# Nanobody swaps against a nitrous oxide reductase maturation lipoprotein

A glycine, the one residue with no side chain, left a stretch of backbone open at the binding site of this target, a bacterial outer-membrane lipoprotein involved in nitrous oxide reductase maturation. The binder was a 113-residue nanobody, numbered here sequentially rather than by an antibody scheme. All structures and outcomes below were computed, and none was checked by experiment.

Target sequence: MNIVDKQHAAQYVTKKGKQFKFDAIECMVNQLREVDEKDIAVIVVSDYGNPGEMTDGVKAIYLVSPKIKSPMGAFLSAFGEKEKAALTQKDFTGELYDWNAIKAKLAKD

Starting nanobody: EVQLVESGGGVVQPGGSLRLSCVASRIIPRNELMAWYRQTPGNQRDWLATIANKRFAVYADSVKGRFTVSRDNAKNTVYLQMNSLRPEDTALYYCRDETNDYWGQGTLVTVSS

Structure prediction before any mutation:
Amino acid sequence: MNIVDKQHAAQYVTKKGKQFKFDAIECMVNQLREVDEKDIAVIVVSDYGNPGEMTDGVKAIYLVSPKIKSPMGAFLSAFGEKEKAALTQKDFTGELYDWNAIKAKLAKD
Amino acid sequence: EVQLVESGGGVVQPGGSLRLSCVASRIIPRNELMAWYRQTPGNQRDWLATIANKRFAVYADSVKGRFTVSRDNAKNTVYLQMNSLRPEDTALYYCRDETNDYWGQGTLVTVSS
């Protein structure tokens, strides 16, 4: 089973219906820097706390944890529920970010 | 791999309501996004709403507060409840499996007095 693709996947879709899929959240965020977010219909990310579920990327909680590898090496996971993000942070250490904060963090790279 | 069939379109007066249905040929997994779009002649399709589950539904500004998307997994069906319809809502309405990029054939909604 290819767990990495299902746990860190990301997608955005434009208001005109073009879809862009990524196997890592940070890859999506990097590409989104060059897109006007007013043109975006939906941003979705895999919910690490609920495997097999997608969640709204704008409302998600993001964890950067050195103990949780991601495909592009940013150690970045997303959660649809604050409680599960906090529990995962407690277990694996790391820092939590909201959408705007994670975009700002990744922009410094 | 999935066929989507929209229904429920028709002619309605301004201020009226319609409920569109989109029936899928298979179970729609909970990780698949379903969406509604509409198209007027000479224009590109416009996104209206996307739903994954009861807690994840998002809407275009032009329809927010008037349209509601919902999903009945037992019936493999996605709905679009359209209230307070306006003449500018006249369009061909499409259902889409956004995750896998499958489209329905569309159902025509005409809002006119």

At the start, the nanobody's Tyr37 packed on that glycine, Gly17, and its Arg96 hydrogen-bonded to the glycine's backbone. Binder Leu33 and Phe56 rested on target Val44, while binder Arg30 and Asp46 formed salt bridges with target Glu53 and Lys16, respectively. Each variant was built on, and compared with, the working design, meaning the best one so far.

## Thr50→Met + Thr99→Gln

Thr50→Met + Thr99→Gln made the modelled interaction much weaker. In CDR2, Thr50 had grazed target Val42, and in CDR3, Thr99 had made a backbone hydrogen bond to target Lys21. Both replacements were longer and may have crowded the interface, but the variant could not be placed reliably, and neither swap could be singled out.

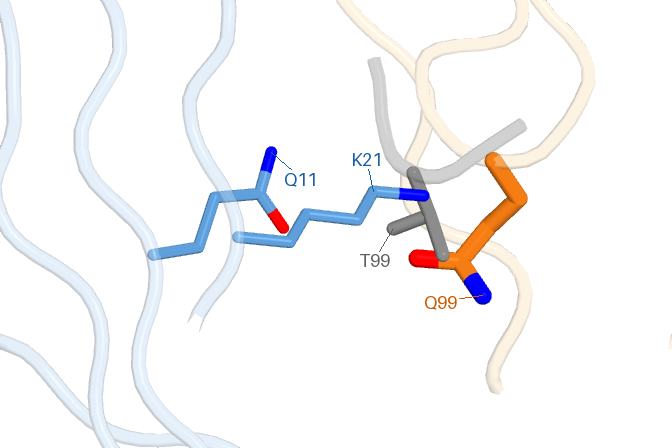
Thr99→Gln beside target Gln11 and Lys21, with the old side chain in gray, the new one in orange and target residues in blue. Throughout, dashed lines are the polar contacts of just the one model drawn; some don't hold up in repeat predictions, and the text doesn't count them.

## Phe56→Ile

With Phe56→Ile in CDR2, the modelled interaction weakened. The aromatic ring had lain across target Val42, Val44 and Asp56. Isoleucine kept the hydrophobic character in a smaller, branched shape, but no dependable binding position emerged to show why it did worse.

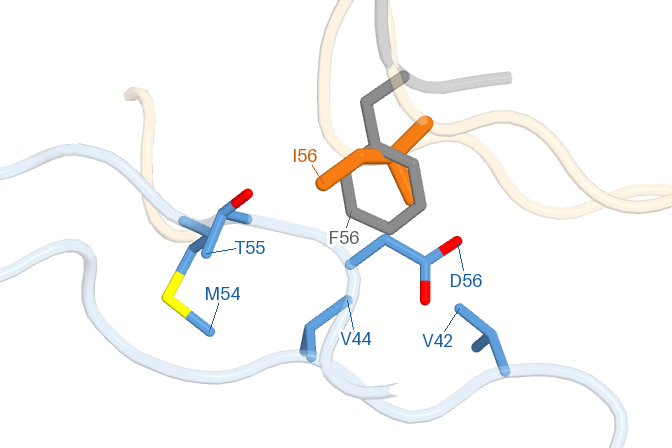
Phe56→Ile with target Val42, Val44, Met54, Thr55 and Asp56.

## Leu33→Val

Leu33→Val in CDR1 sharply weakened the modelled interaction. Leucine had packed on target Val44, and the variant had no well-defined position on the target. Valine, one carbon shorter and branched nearer the backbone, probably fitted this hydrophobic spot less well.

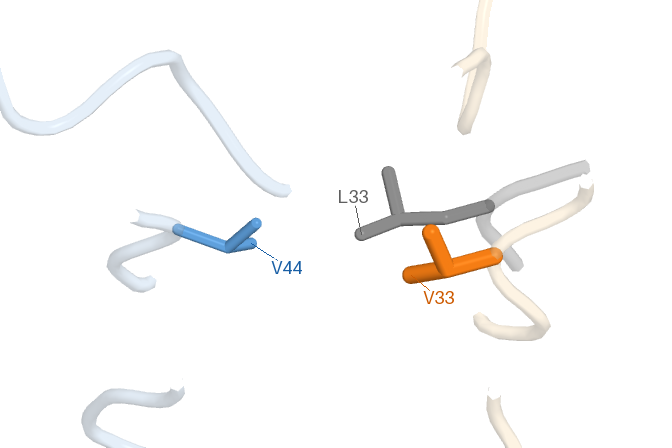
Leu33→Val next to target Val44.

## Arg55→Lys

The CDR2 swap Arg55→Lys strengthened the modelled interaction. Arginine had no steady partner, whereas lysine, still positive but slimmer, brushed target Asn50 and Glu53. Elsewhere, binder Glu98 gained a backbone hydrogen bond to target Gln19, and binder Trp47 lost one to target Lys15. These small shifts did not clearly explain the gain. Lys55 entered the working design.

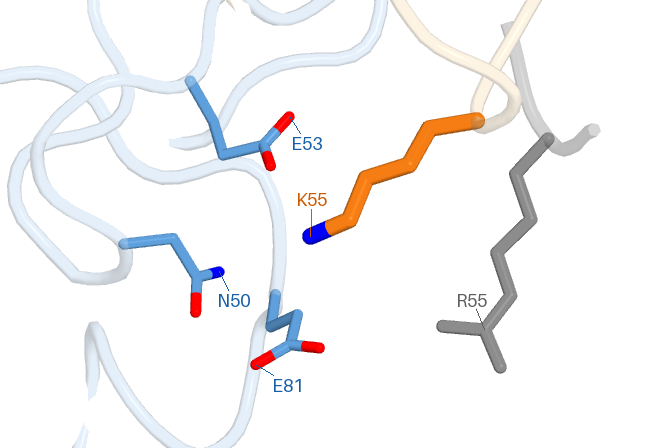
Arg55→Lys with target Asn50, Glu53 and Glu81.

## Leu33→Val + Asn53→Leu

Leu33→Val + Asn53→Leu gave a weaker modelled interaction. The nanobody shifted, and Val33 met target Gln11 in place of Val44. In CDR2, Asn53 had hydrogen-bonded to target Glu53; leucine, unable to do so through its side chain, packed on target Val44, Met54, Thr55 and Asp56.

Binder Tyr37 left target Gly17, and binder Trp47 slid from target Lys15 and Ala41 onto Lys16 and Gly17. Binder Lys55 also came near the like-charged target Lys59. The new packing apparently did not make up for these disturbances.

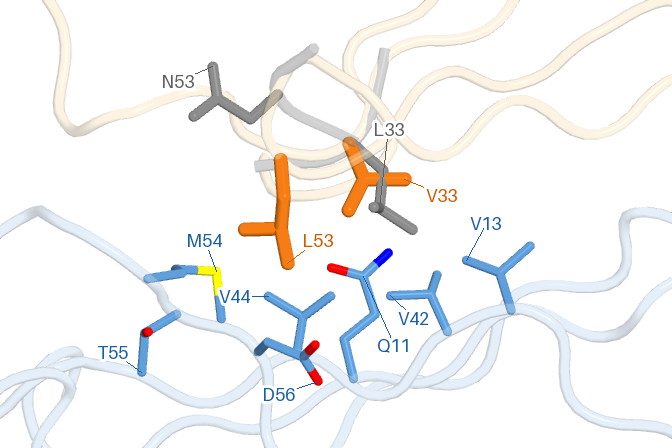
Asn53→Leu and Leu33→Val, with the old binder laid onto the new pose, near target Gln11, Val44, Met54, Thr55 and Asp56.

## Asp101→Tyr

The modelled interaction became far weaker with Asp101→Tyr in CDR3. Aspartate had only skimmed target Gln19, yet the variant could not be positioned with confidence. Such a light contact did not explain the loss, though the small acidic side chain may have helped to shape the loop.

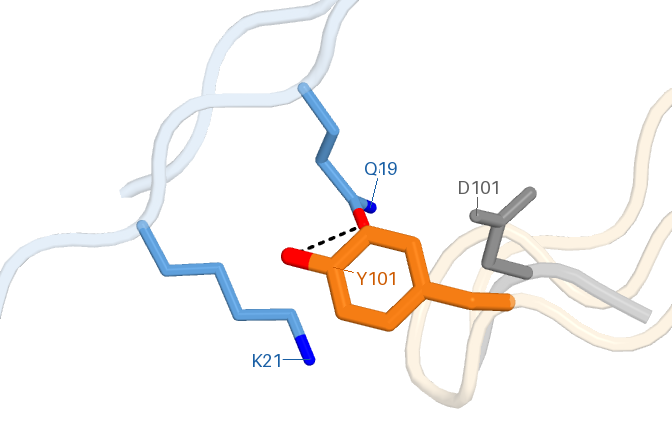
Asp101→Tyr near target Gln19 and Lys21.

## Thr99→Asp + Asp101→Ala

Thr99→Asp + Asp101→Ala also weakened the modelled interaction greatly. The pair moved a negative charge along CDR3, from the residue skimming target Gln19 to the one bonded to target Lys21, and no reliable complex resulted. Losing Asp101 was a plausible cause, as in the previous variant, but the swap at 99 could have contributed.

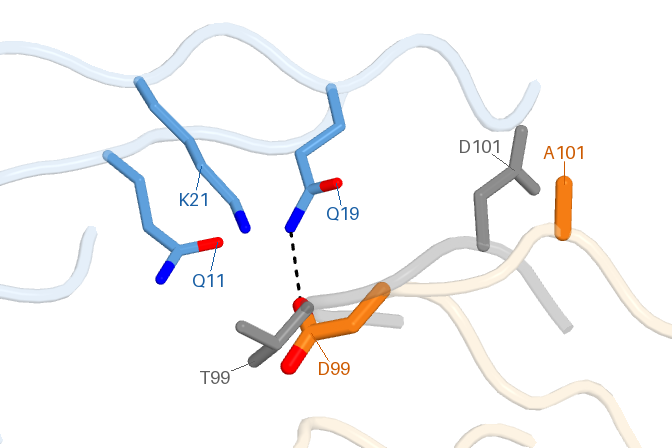
Thr99→Asp and Asp101→Ala with target Gln11, Gln19 and Lys21.

## Glu98→Gln + Thr99→Ile

After Glu98→Gln + Thr99→Ile, the modelled interaction was weaker. Gln98 still packed on target Val13, and the backbone hydrogen bonds from positions 98 and 99 to target Gln19 and Lys21 survived. Binder Arg96 even added a hydrogen bond to Gln19. The contacts did not account for the decline, though isoleucine lacked threonine's hydroxyl and may have suited these polar surroundings less well.

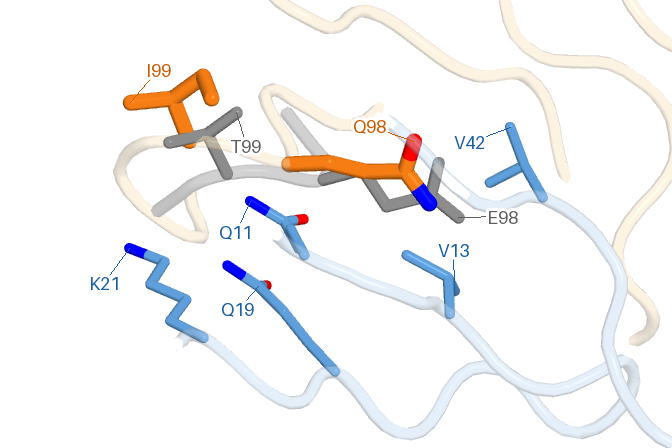
Glu98→Gln and Thr99→Ile with target Gln11, Val13, Gln19 and Lys21.

## Asn31→Ile + Thr99→Gln

Asn31→Ile + Thr99→Gln left the modelled interaction about the same. In CDR1, Asn31 had packed on target Met54, while isoleucine found no steady partner. Gln99 kept the backbone bond to target Lys21. Binder Trp47 regained its backbone bond to target Lys15, and binder Arg96 packed on target Gln19, so gains and losses may have cancelled. Neither swap was carried forward.

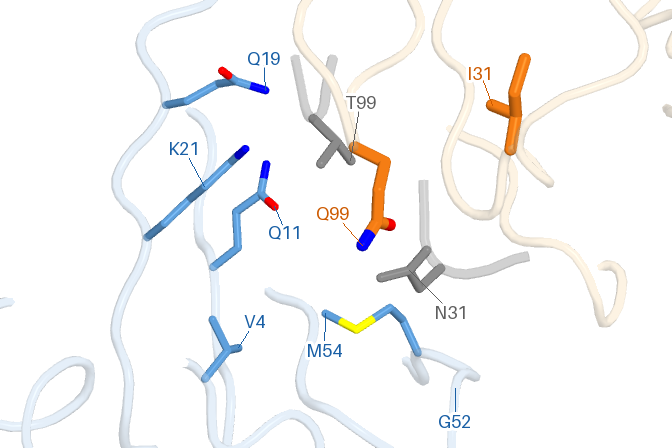
Thr99→Gln and Asn31→Ile with target Gln11, Gln19, Lys21 and Met54.

## Glu98→Leu + Thr99→Asp

Glu98→Leu + Thr99→Asp weakened the modelled interaction. Leucine packed on target Val13 as glutamate had, and the backbone bonds to target Gln19 and Lys21 persisted, leaving no clear explanation. Because such bonds do not use the binder's side chains, keeping them said little about how well the replacements fitted.

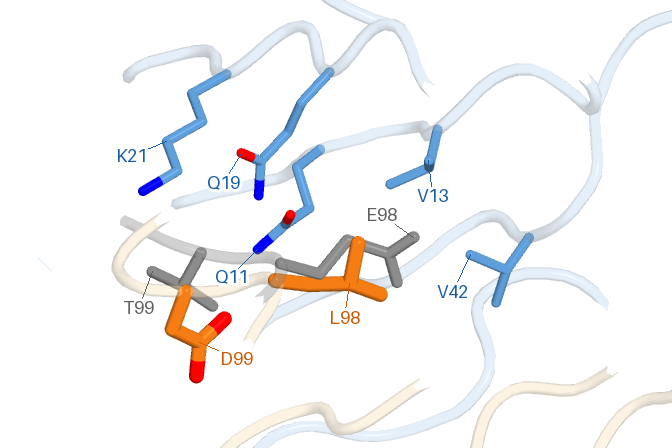
Glu98→Leu and Thr99→Asp with target Gln11, Val13, Gln19 and Lys21.

## Glu32→Thr + Phe56→Val

Glu32→Thr + Phe56→Val produced a stronger modelled interaction. Position 32 in CDR1 had no steady target contact before or after. Phe56 had by now been packing on target Val44, Thr55 and Asp56, and the smaller valine kept the latter two.

Binder Leu33 gained packing on target Gln11, binder Asn53 bonded to the backbone of target Met54, and binder Lys55 formed a salt bridge with target Glu81. Binder Glu98 lost its backbone bond to target Gln19. Removing a negative charge or trimming the ring may have let the loops settle closer, but the two effects could not be separated. Both swaps joined the working design.

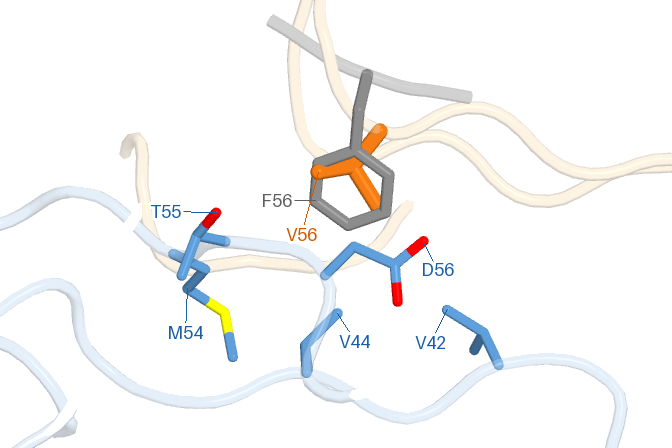
Phe56→Val with target Val42, Val44, Met54, Thr55 and Asp56.

## Asn31→Leu

With Asn31→Leu, the modelled interaction weakened considerably. Asparagine had packed on target Val4 and Met54, whereas leucine lay on target Thr55 and Asp56 in a shifted complex. Binder Tyr37 came off target Gly17, Trp47 left target Ala41, and Asn53 lost its bond to target Met54. New packing by binder Trp47 and Val56 did not compensate. Since isoleucine at 31 had been tolerated in an earlier pair, the trouble may have been leucine's particular shape in this setting.

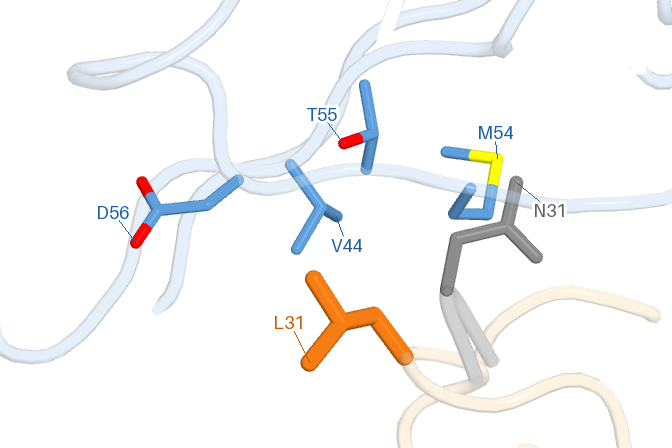
Asn31→Leu, with the old binder laid onto the new pose, near target Val44, Met54, Thr55 and Asp56.

## Asn53→Thr

Asn53→Thr left the modelled interaction much weaker. Asparagine had hydrogen-bonded to the backbone of target Met54, and with threonine the binding position became uncertain. Although also polar, threonine was shorter and branched, and probably could not reproduce the amide's bonding geometry.

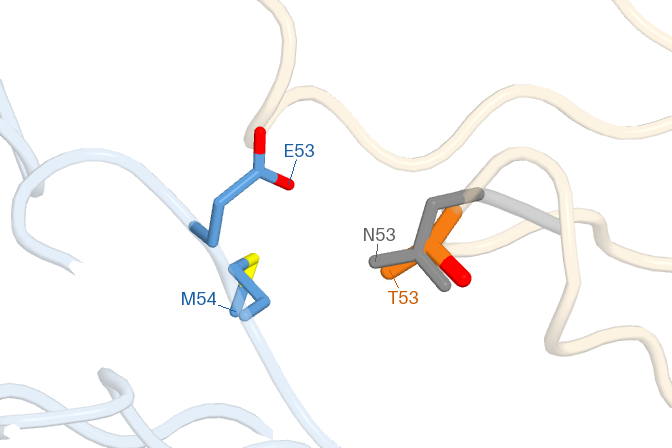
Asn53→Thr, with the variant laid onto the earlier design's pose, beside target Glu53 and Met54.

## Leu33→Met + Asn53→Glu

A far weaker modelled interaction followed Leu33→Met + Asn53→Glu. Leucine had packed on target Gln11 and Val44, and asparagine had bonded to the backbone of target Met54. The variant yielded no trustworthy complex. Methionine changed the hydrophobic shape, while glutamate removed a hydrogen-bond donor and brought negative charge near the target's own Glu53. Either could have done the damage.

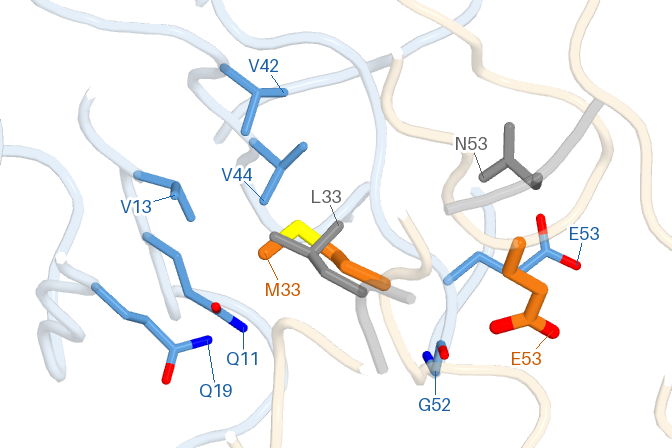
Leu33→Met and Asn53→Glu with target Gln11, Val13, Val44, Gly52 and Glu53.

## Glu98→Gln

Glu98→Gln on its own made the modelled interaction much stronger. Glutamate had packed on target Val13. Glutamine kept that contact, added packing on target Gln19 and hydrogen-bonded to the backbone of target Gly17. Its neutral amide could donate a hydrogen bond where a carboxylate could not, which likely suited this exposed backbone.

Binder Tyr37 also bonded to the Gly17 backbone, Trp47 packed on the glycine, and Leu33 reached target Met54, although Lys55 lost its salt bridge to target Glu81. The earlier decline with Gln98 may therefore have reflected its partner Ile99 or the older working design. Gln98 was kept.

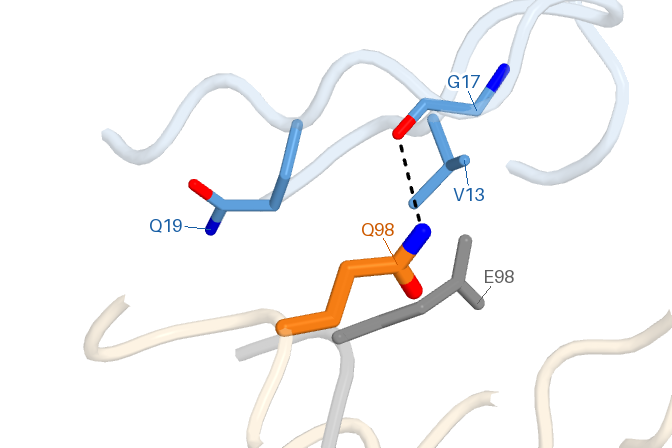
Glu98→Gln with target Val13, Gly17 and Gln19.

## Arg30→Ala + Arg96→Leu

Arg30→Ala + Arg96→Leu greatly weakened the modelled interaction. In CDR1, Arg30 had formed a salt bridge with target Glu53, while alanine merely grazed target Gly52 and Met54. In CDR3, Arg96 had bonded to the backbone of target Gly17, while leucine made no lasting contact. Both arginines had probably served as polar anchors, but their separate shares remained unknown.

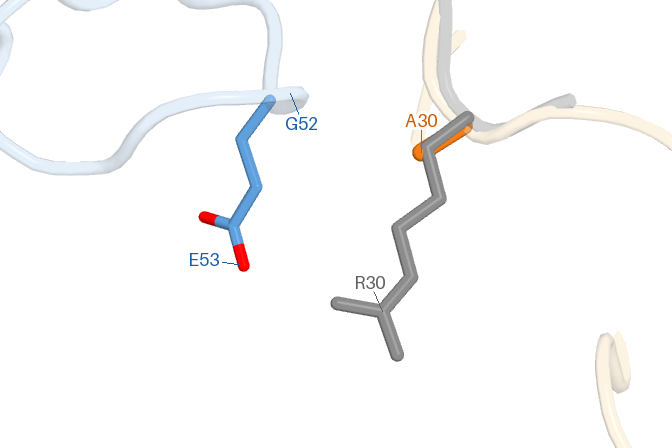
Arg30→Ala beside target Gly52 and Glu53.

## The resulting nanobody

The best design carried Glu32→Thr + Arg55→Lys + Phe56→Val + Glu98→Gln. Its modelled interaction was much stronger than that of the starting nanobody, and its interface was predicted with confidence.

Final sequence: EVQLVESGGGVVQPGGSLRLSCVASRIIPRNTLMAWYRQTPGNQRDWLATIANKKVAVYADSVKGRFTVSRDNAKNTVYLQMNSLRPEDTALYYCRDQTNDYWGQGTLVTVSS

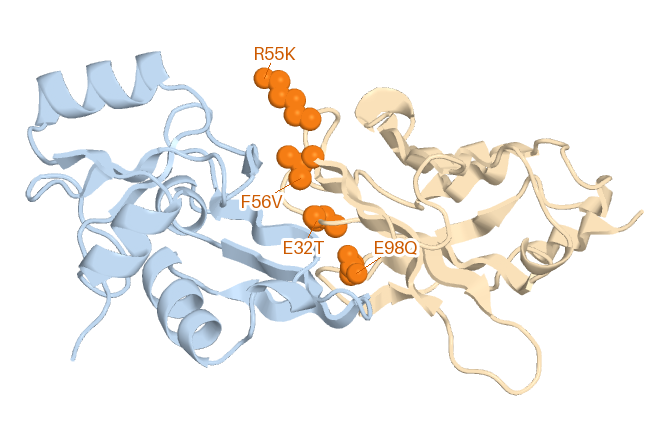
The whole final complex, with the target in pale blue, the binder in pale orange and the side chains that differ from the start as orange spheres.

## What the target asked of a binder

The predictions favored hydrogen-bond donors around the backbone of target Gly17, supplied by binder Tyr37, Arg96 and Gln98, with a neutral amide clearly preferred over an acid at 98. They also favored asparagine at binder position 53, bonded to the backbone of target Met54, and designs that kept the positive Arg30 opposite target Glu53.

For packing, the favored arrangement placed binder Leu33 on target Gln11, Val44 and Met54, and binder Trp47 on target Lys15, Gly17 and Ala41. Small hydrophobic side chains completed it, with binder Val58 on target Ala41 and Val42, and binder Val56 on target Thr55 and Asp56. Valine at 56 was tried only alongside Thr32, and isoleucine there did worse than phenylalanine. The polar binder residues Asn31 and Thr99 both engaged target Gln11, with the backbone of Thr99 also holding target Lys21.

The predictions argued against leucine at binder position 31 and against stripping out both contacting arginines. Every variant that replaced the binder's Leu33, Asn53 or Asp101 also fared worse, though several carried a second swap. Extra hydrophobic packing brought no predicted benefit when the nanobody shifted and its Tyr37 left the target's glycine.